Recognition of a winged helix-turn-helix regulator by a helical minibinder

The target is a winged helix-turn-helix transcriptional regulator from Lentzea tibetensis, or possibly one domain of it.

Target: MDVIGGKWRTVILAHLKEGTHTYGELRRKMPGISEKMFVQRLNELREAGLVGRTEVPPHVEYALTGEGRSLAPVLQALYDWGLTRMPT

Starting binder: SNKDDKLSDKEFKKIFDYFKEFIKFILKDYGVKVDDEEKLNKMARILAELYDALKNENPLLALIATEYAAVKMVERYVERLRENQ

Here is the predicted structure of the unmutated complex.
């Protein structure tokens, strides 16, 4: 099971929720990740439709898609609903 | 095999175990010991059920969405523990 990779996906999403990042900016905020793992996580987020990649020469920029930005409140609502079912 | 069906018991257990370990891993970032096994199991079950409900259209999206939800669940859990000090 790859919980480390899962954590990295959530960390990337948290940074991009704050705004658009270049590759280098995002990389610098995540010093514990290898380049191979970083690229793999970004590709997974793009495949899922949550993150967009734009070439803005000389850089590449990453940002949440519209669907990526809309997902957080939906998940929060589902999580809150689930928590009301937990015993005190 | 069927994309529109619920997970088998074996598949469900695999997802449950993944999220149980995921929660434990995230909790370590907060320095919180995992000593409430009943609550840990409940959180992992809620997440596995969420994944099961979302998986049919896009399993990768469902996994990532549920991981994000798991992080928020842990944040709330830690918040509540610290309020009860």
């Amino acid at each position: 099971m790859d919980v480390i990779g899962g954590k990295w996906r959530t960390v990337i999403l948290a940074h991009l929720k704050e705004g658009t990042h270049t590759y280098g900016e995002l990389r610098r905020k995540m010093p514990g990740i290898s380049e191979k793992m970083f690229v793999q996580r970004l590709n997974e987020l793009r495949e899922a439709g949550l993150v967009g990649r734009t070439e803005v020469p000389p850089h590449v920029e990453y940002a949440l898609t519209g669907e990526g930005r809309s997902l957080a409140p939906v998940l929060q609502a589902l999580y809150d609903w689930g928590l009301t079912r937990m015993p005190t | 095999s069927n994309k529109d069906d619920k997970l088998s018991d074996k598949e469900f257990k695999k997802i449950f175990d993944y999220f149980k370990e995921f929660i434990k891993f995230i909790l370590k970032d907060y320095g919180v010991k995992v000593d409430d096994e009943e609550k840990l199991n409940k959180m992992a079950r809620i997440l596995a059920e969420l994944y099961d409900a979302l998986k049919n259209e896009n399993p990768l999206l469902a996994l990532i969405a549920t991981e994000y939800a798991a992080v928020k669940m842990v944040e709330r859990y830690v918040e509540r523990l610290r309020e009860n000090q």

The 85-residue binder meets the target with three helices. On helix 1, Y18, F22, F25 and I26 cover the target's N-terminal stretch, and D29 forms a salt bridge with target K7. Helix 2 touches target L78, M86 and P87. Helix 3 lays L60, L61, I64, A65 and Y68 across a largely nonpolar surface that includes target L13, L45, A48, L50 and L75, while binder E67 pairs with target R9.

All structures and binding effects here are predictions from computer-built interfaces, not measurements. Each mutant is compared with its parent, the best design up to that point.

Mutant 1. With D29K, I46F and E67Q, the design comes out far behind in the prediction. No reliable pose emerges, so only the old contacts offer clues. D29K puts a positive charge beside target K7, and E67Q neutralizes the partner of target R9. Losing both salt bridges is a plausible cause, though enlarging I46 against target M86 may also contribute.

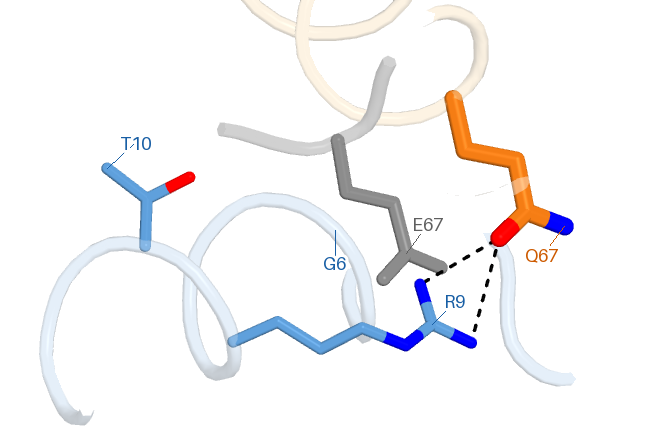
The E67Q edit near target G6, R9 and T10, with the old side chain gray, the new one orange and target residues blue. Each close-up shows one of several predicted models, with close polar atoms joined by dashes; the description keeps to bonds found in a majority of the models.

Mutant 2. For L61V, I64K and A65E, the predicted effect is strongly negative, and the binder's placement becomes uncertain. The original residues rest on target L45, A48, L50 and L75, with I64 also against R9. Bringing two charges onto this greasy surface probably costs them water without adequate compensation.

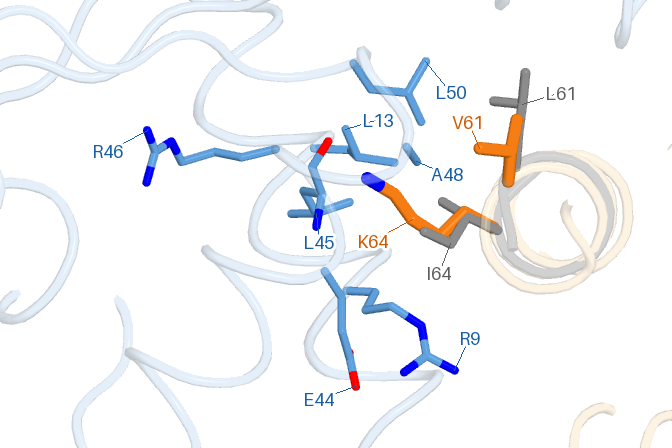
I64K and L61V, overlaid on the parent's pose, with target R9, L45, A48 and L50.

Mutant 3. Combining K14F, F22D and L60H leaves the design far behind in the prediction, without a dependable pose. K14 only grazes target M1, but F22 covers target V3, G6 and K7, and L60 lies on target E44, E47 and A48. Polar replacements likely undermine these two packing sites.

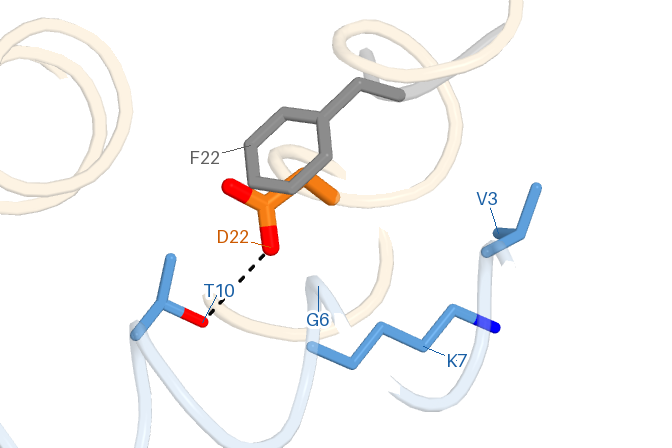
F22D beside target V3, G6, K7 and T10.

Mutant 4. The predicted effect of K39M, L63I and E67S is sharply negative, and again no convincing complex forms. K39 and L63 have only glancing contacts in the parent. Suspicion therefore falls on binder position 67, where serine cannot form the salt bridge to target R9.

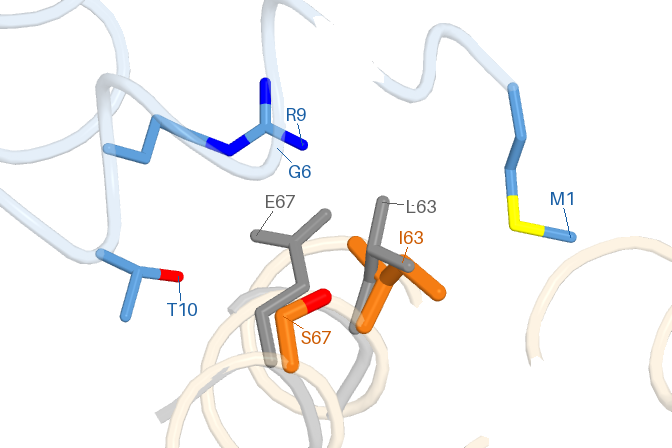
E67S and L63I near target M1, G6, R9 and T10.

Mutant 5. L60R, L61M and A65W together come out behind in the prediction. R60 gains a salt bridge to target E47 but leaves E44. M61 shifts from target A48 toward E67 while keeping L50, and W65 exchanges target L75 for L50 and L71. The new contacts apparently do not repay the disturbance to the original packing.

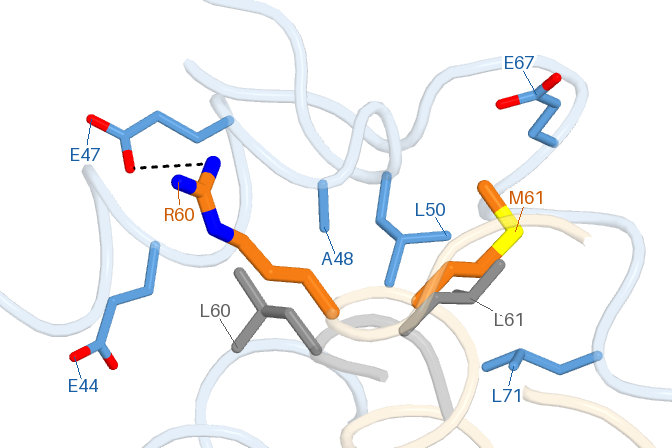
L60R and L61M among target E44, E47, A48, L50, E67 and L71.

Mutant 6. With L61Y, Y68W and R80F, the design comes out ahead in the prediction. Y61 leaves target A48, keeps L50, reaches L71 and hydrogen-bonds to target E67. W68 adds target L71 to its contacts, and F80 settles on target P87, where arginine had no stable partner. Elsewhere, binder E79 gains a hydrogen bond to target Y79, while binder L50 and M73 lose their contacts. Broader aromatic packing may explain the gain, and all three edits carry forward.

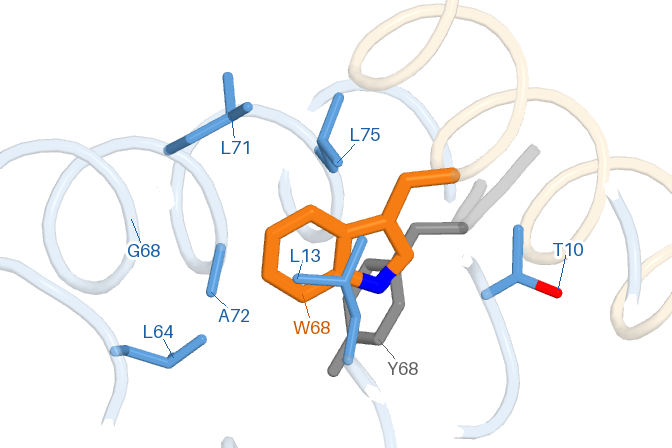
Y68W amid target T10, L13, L71, A72 and L75.

Mutant 7. D29E, E57R and K72L leave the prediction essentially unchanged. E29 preserves the salt bridge to target K7, and R57 makes one to target E67. L72 removes a like charge near target K17 and moves from target Y79 to L75 and Q76. The hydrogen bond from binder E79 disappears, perhaps offsetting these changes. The parent stays.

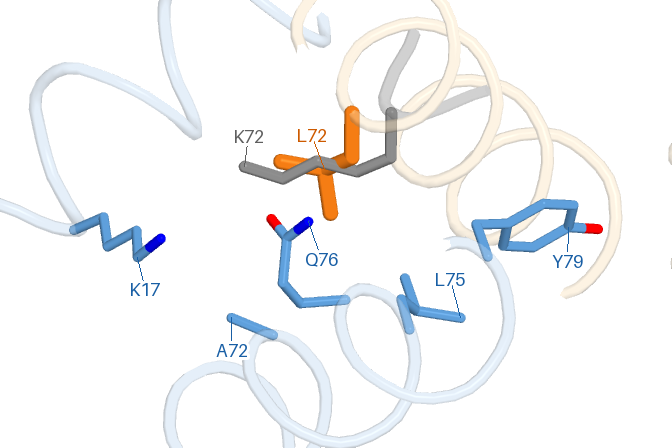
K72L near target K17, L75, Q76 and Y79.

Mutant 8. The set D29W, V71Y and R76Y falls far behind in the prediction. W29 lies against target K7 and V11 but forfeits the salt bridge. Y71 still meets target T10, while Y76 keeps target Y79 and loses L83. Binder E67 also leaves target G6, and binder E79 loses its hydrogen bond, suggesting that the bulky rings disturb the fit.

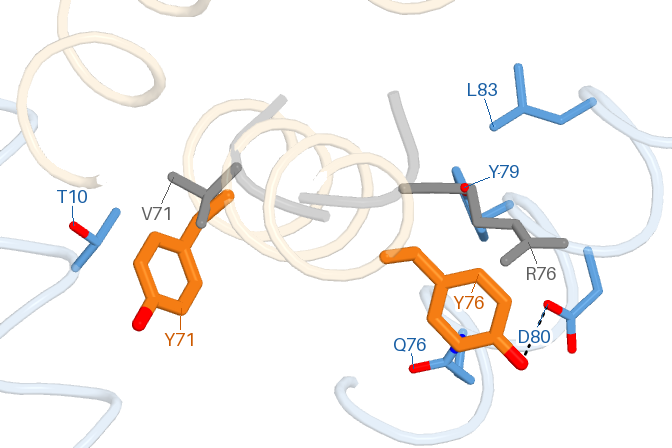
R76Y and V71Y with target T10, Q76, Y79, D80 and L83.

Mutant 9. For E21A, A65V and V71T, the predicted effect is positive. V65 rests against target L71, which alanine only brushed, and may fill a small gap. T71 stays on target T10, and A21 remains marginal to target V3. Binder R76 gains target G82 as W68 loses target A72. No single edit can be credited, and all three enter the new parent.

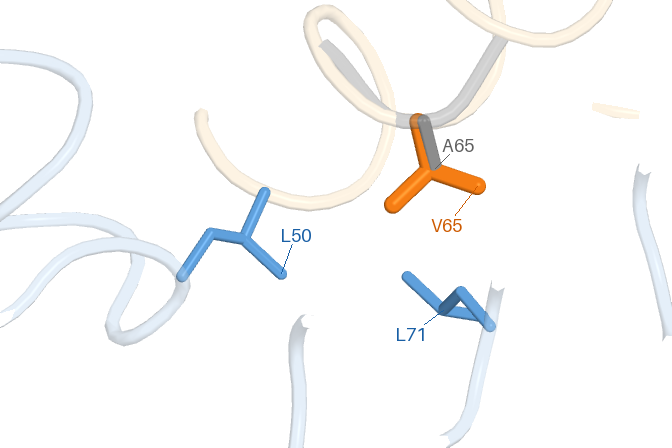
A65V beside target L50 and L71.

Mutant 10. I26G, E75R and F80H come out level with the parent in the prediction. G26 lets go of target K7, R75 of target Y79, and H80 of target M86, P87 and T88, while binder K72 picks up target Y79. The lost contacts seem dispensable, but the edits are not retained.

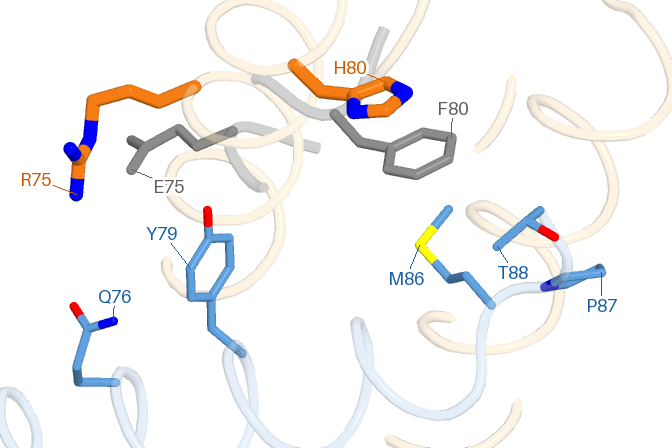
F80H and E75R near target Y79, M86, P87 and T88.

Mutant 11. The predicted effect of Y18F, K42I and Y61F is negative. F18 keeps the same partners, and I42 swaps a like charge near target R85 for packing on target M86. F61, lacking a hydroxyl, loses the hydrogen bond to target E67, and binder V65 separates from target L71. That missing bond is a reasonable suspect, although it is not tested alone.

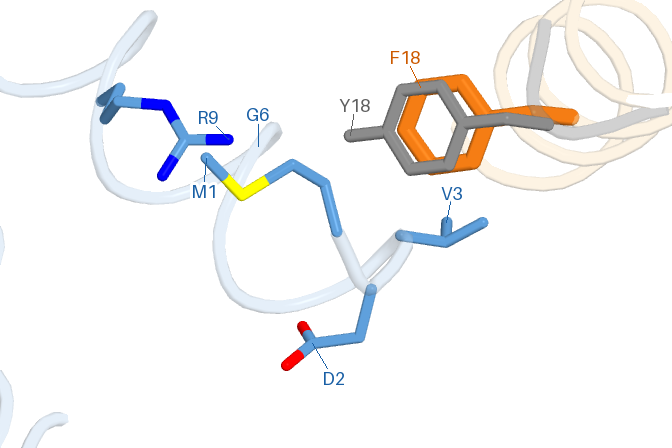
Y18F beside target M1, D2, V3, G6 and R9.

Mutant 12. Y18E, I64Y and R76V put the design far behind in the prediction. E18 keeps only target M1, giving up D2 and V3, whereas V76 retains all of arginine's partners. Y64 trades target L50 for E44 and A48, and binder L60 loses its whole patch. The larger ring at 64 appears to displace its neighbor.

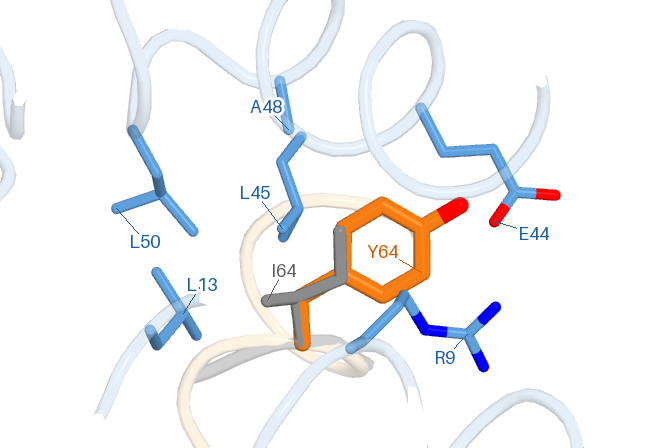
I64Y among target R9, E44, L45, A48 and L50.

Mutant 13. With Y18W, Y61Q and E67D, the predicted effect is heavily negative, and no trustworthy pose remains. Aspartate keeps the charge of binder E67 but may be too short to engage target R9. Losing the ring that covers target L50, or enlarging the one over target M1 to V3, could also be responsible.

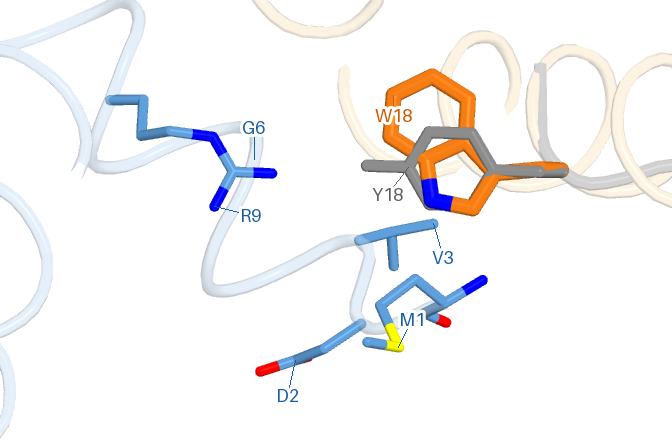
Y18W, overlaid on the parent's pose, with target M1, D2, V3, G6 and R9.

Mutant 14. K39A, A62G and F80Y make no appreciable difference to the prediction. Positions 39 and 62 contribute little contact to begin with. Y80 has no lasting hold on target M86, P87 or T88, again suggesting that this tail matters little. The parent is kept.

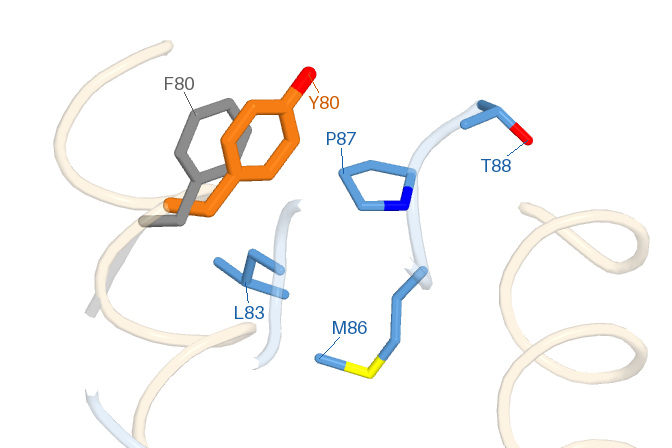
F80Y near target L83, M86, P87 and T88.

Mutant 15. The predicted effect of W68L, R76S and F80Y is neutral. L68 keeps target L13 and L75 and exchanges L71 for T10, which binder T71 releases. S76 preserves contact with target Y79, G82 and L83, and Y80 touches only target P87. Leucine thus seems an adequate nonpolar filler at 68, though the parent stands.

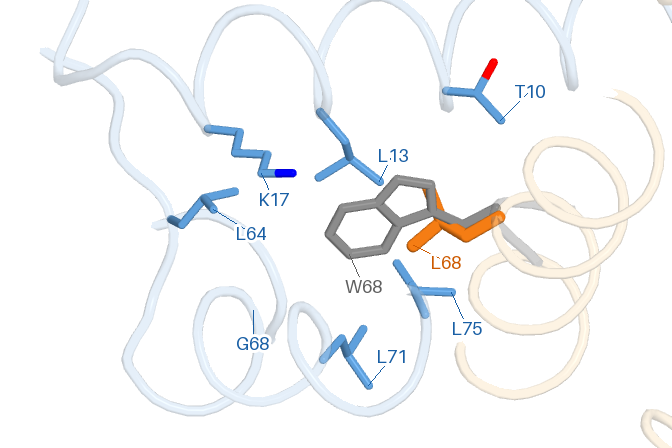
W68L amid target T10, L13, L71 and L75.

Mutant 16. D29E, L60I and T71A come out behind in the prediction. Each keeps its target partners, and the only loss is binder V65 against target L71, so the contacts explain little. Since D29E also appears in a neutral mutant, altered shape at 60 or 71 is the likelier cause.

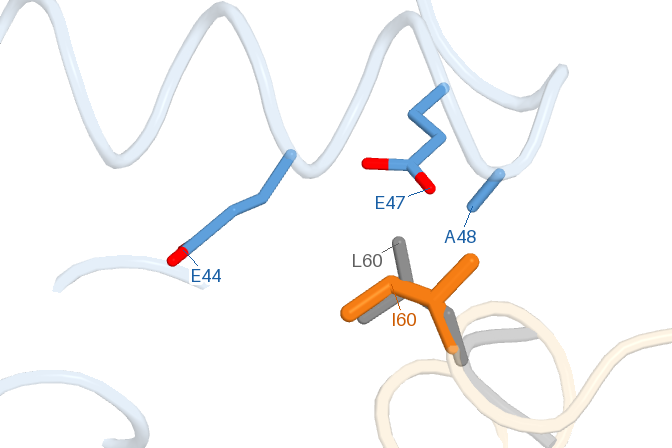
L60I against target E44, E47 and A48.

Mutant 17. For F22L, Y61L and K72L, the predicted effect is negative. L22 no longer covers target G6. L61 returns to target A48 and L50 without the hydrogen bond to target E67, while L72 stays on target L75. Binder V65, R76 and F80 each shed a contact. The two aromatic rings probably fit their sites better than leucine does.

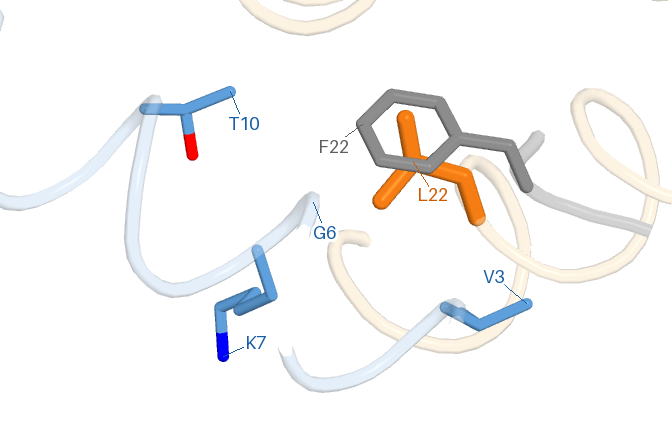
F22L beside target V3, G6, K7 and T10.

Mutant 18. With Y18F, I64F and E75D, the design comes out behind in the prediction. F18 and D75 keep their partners. Like tyrosine before it, F64 leaves target L50 for E44 and A48, and binder L60 loses those same two residues. The repeat strengthens the inference that a ring crowds this site.

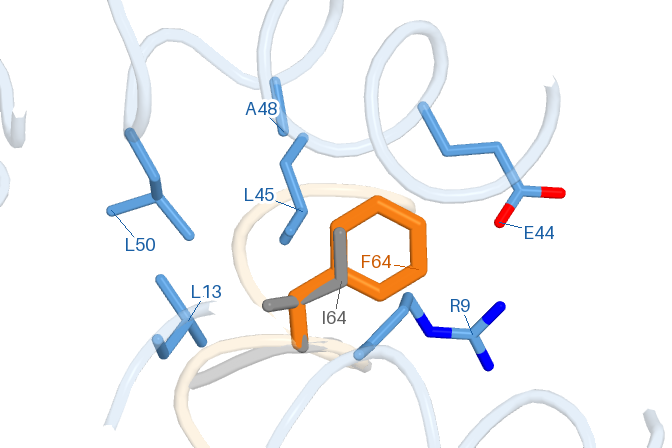
I64F among target R9, E44, L45, A48 and L50.

The best design is mutant 9, which carries E21A, L61Y, A65V, Y68W, V71T and R80F. It comes out ahead of the start in the prediction, with a confidently modelled interface.

Final binder: SNKDDKLSDKEFKKIFDYFKAFIKFILKDYGVKVDDEEKLNKMARILAELYDALKNENPLYALIVTEWAATKMVERYVEFLRENQ

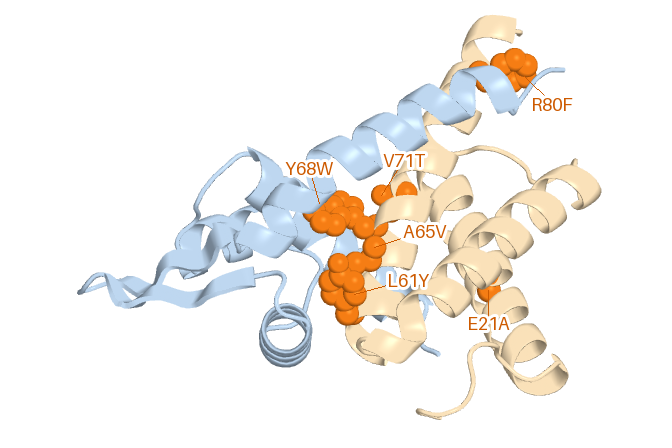
The final complex, with the target pale blue, the binder pale orange and side chains that differ from the start shown as orange spheres.

The predictions favor a closely fitted nonpolar face on binder helix 3, with the caution that every edit is tested alongside others. Leucine at 60 and isoleucine at 64 suit the patch around target L45, A48 and L50. Tyrosine at 61 combines packing with a hydrogen bond to target E67. Valine at 65 meets target L71, tryptophan or leucine at 68 covers target L13 and L75, and a compact threonine at 71 faces target T10. On helix 1, the favored residues are Y18 and F22 over the target's N-terminus, beside the untested F25.

Two acidic groups complete the pattern: glutamate at binder 67 for target R9, and aspartate or glutamate at 29 for target K7. Positions 26, 72, 75 and 80 appear more forgiving. The predictions argue against removing either salt bridge, shortening binder E67, placing charges at 18, 22, 64 or 65, and putting bulky rings at 64, 65 or 71.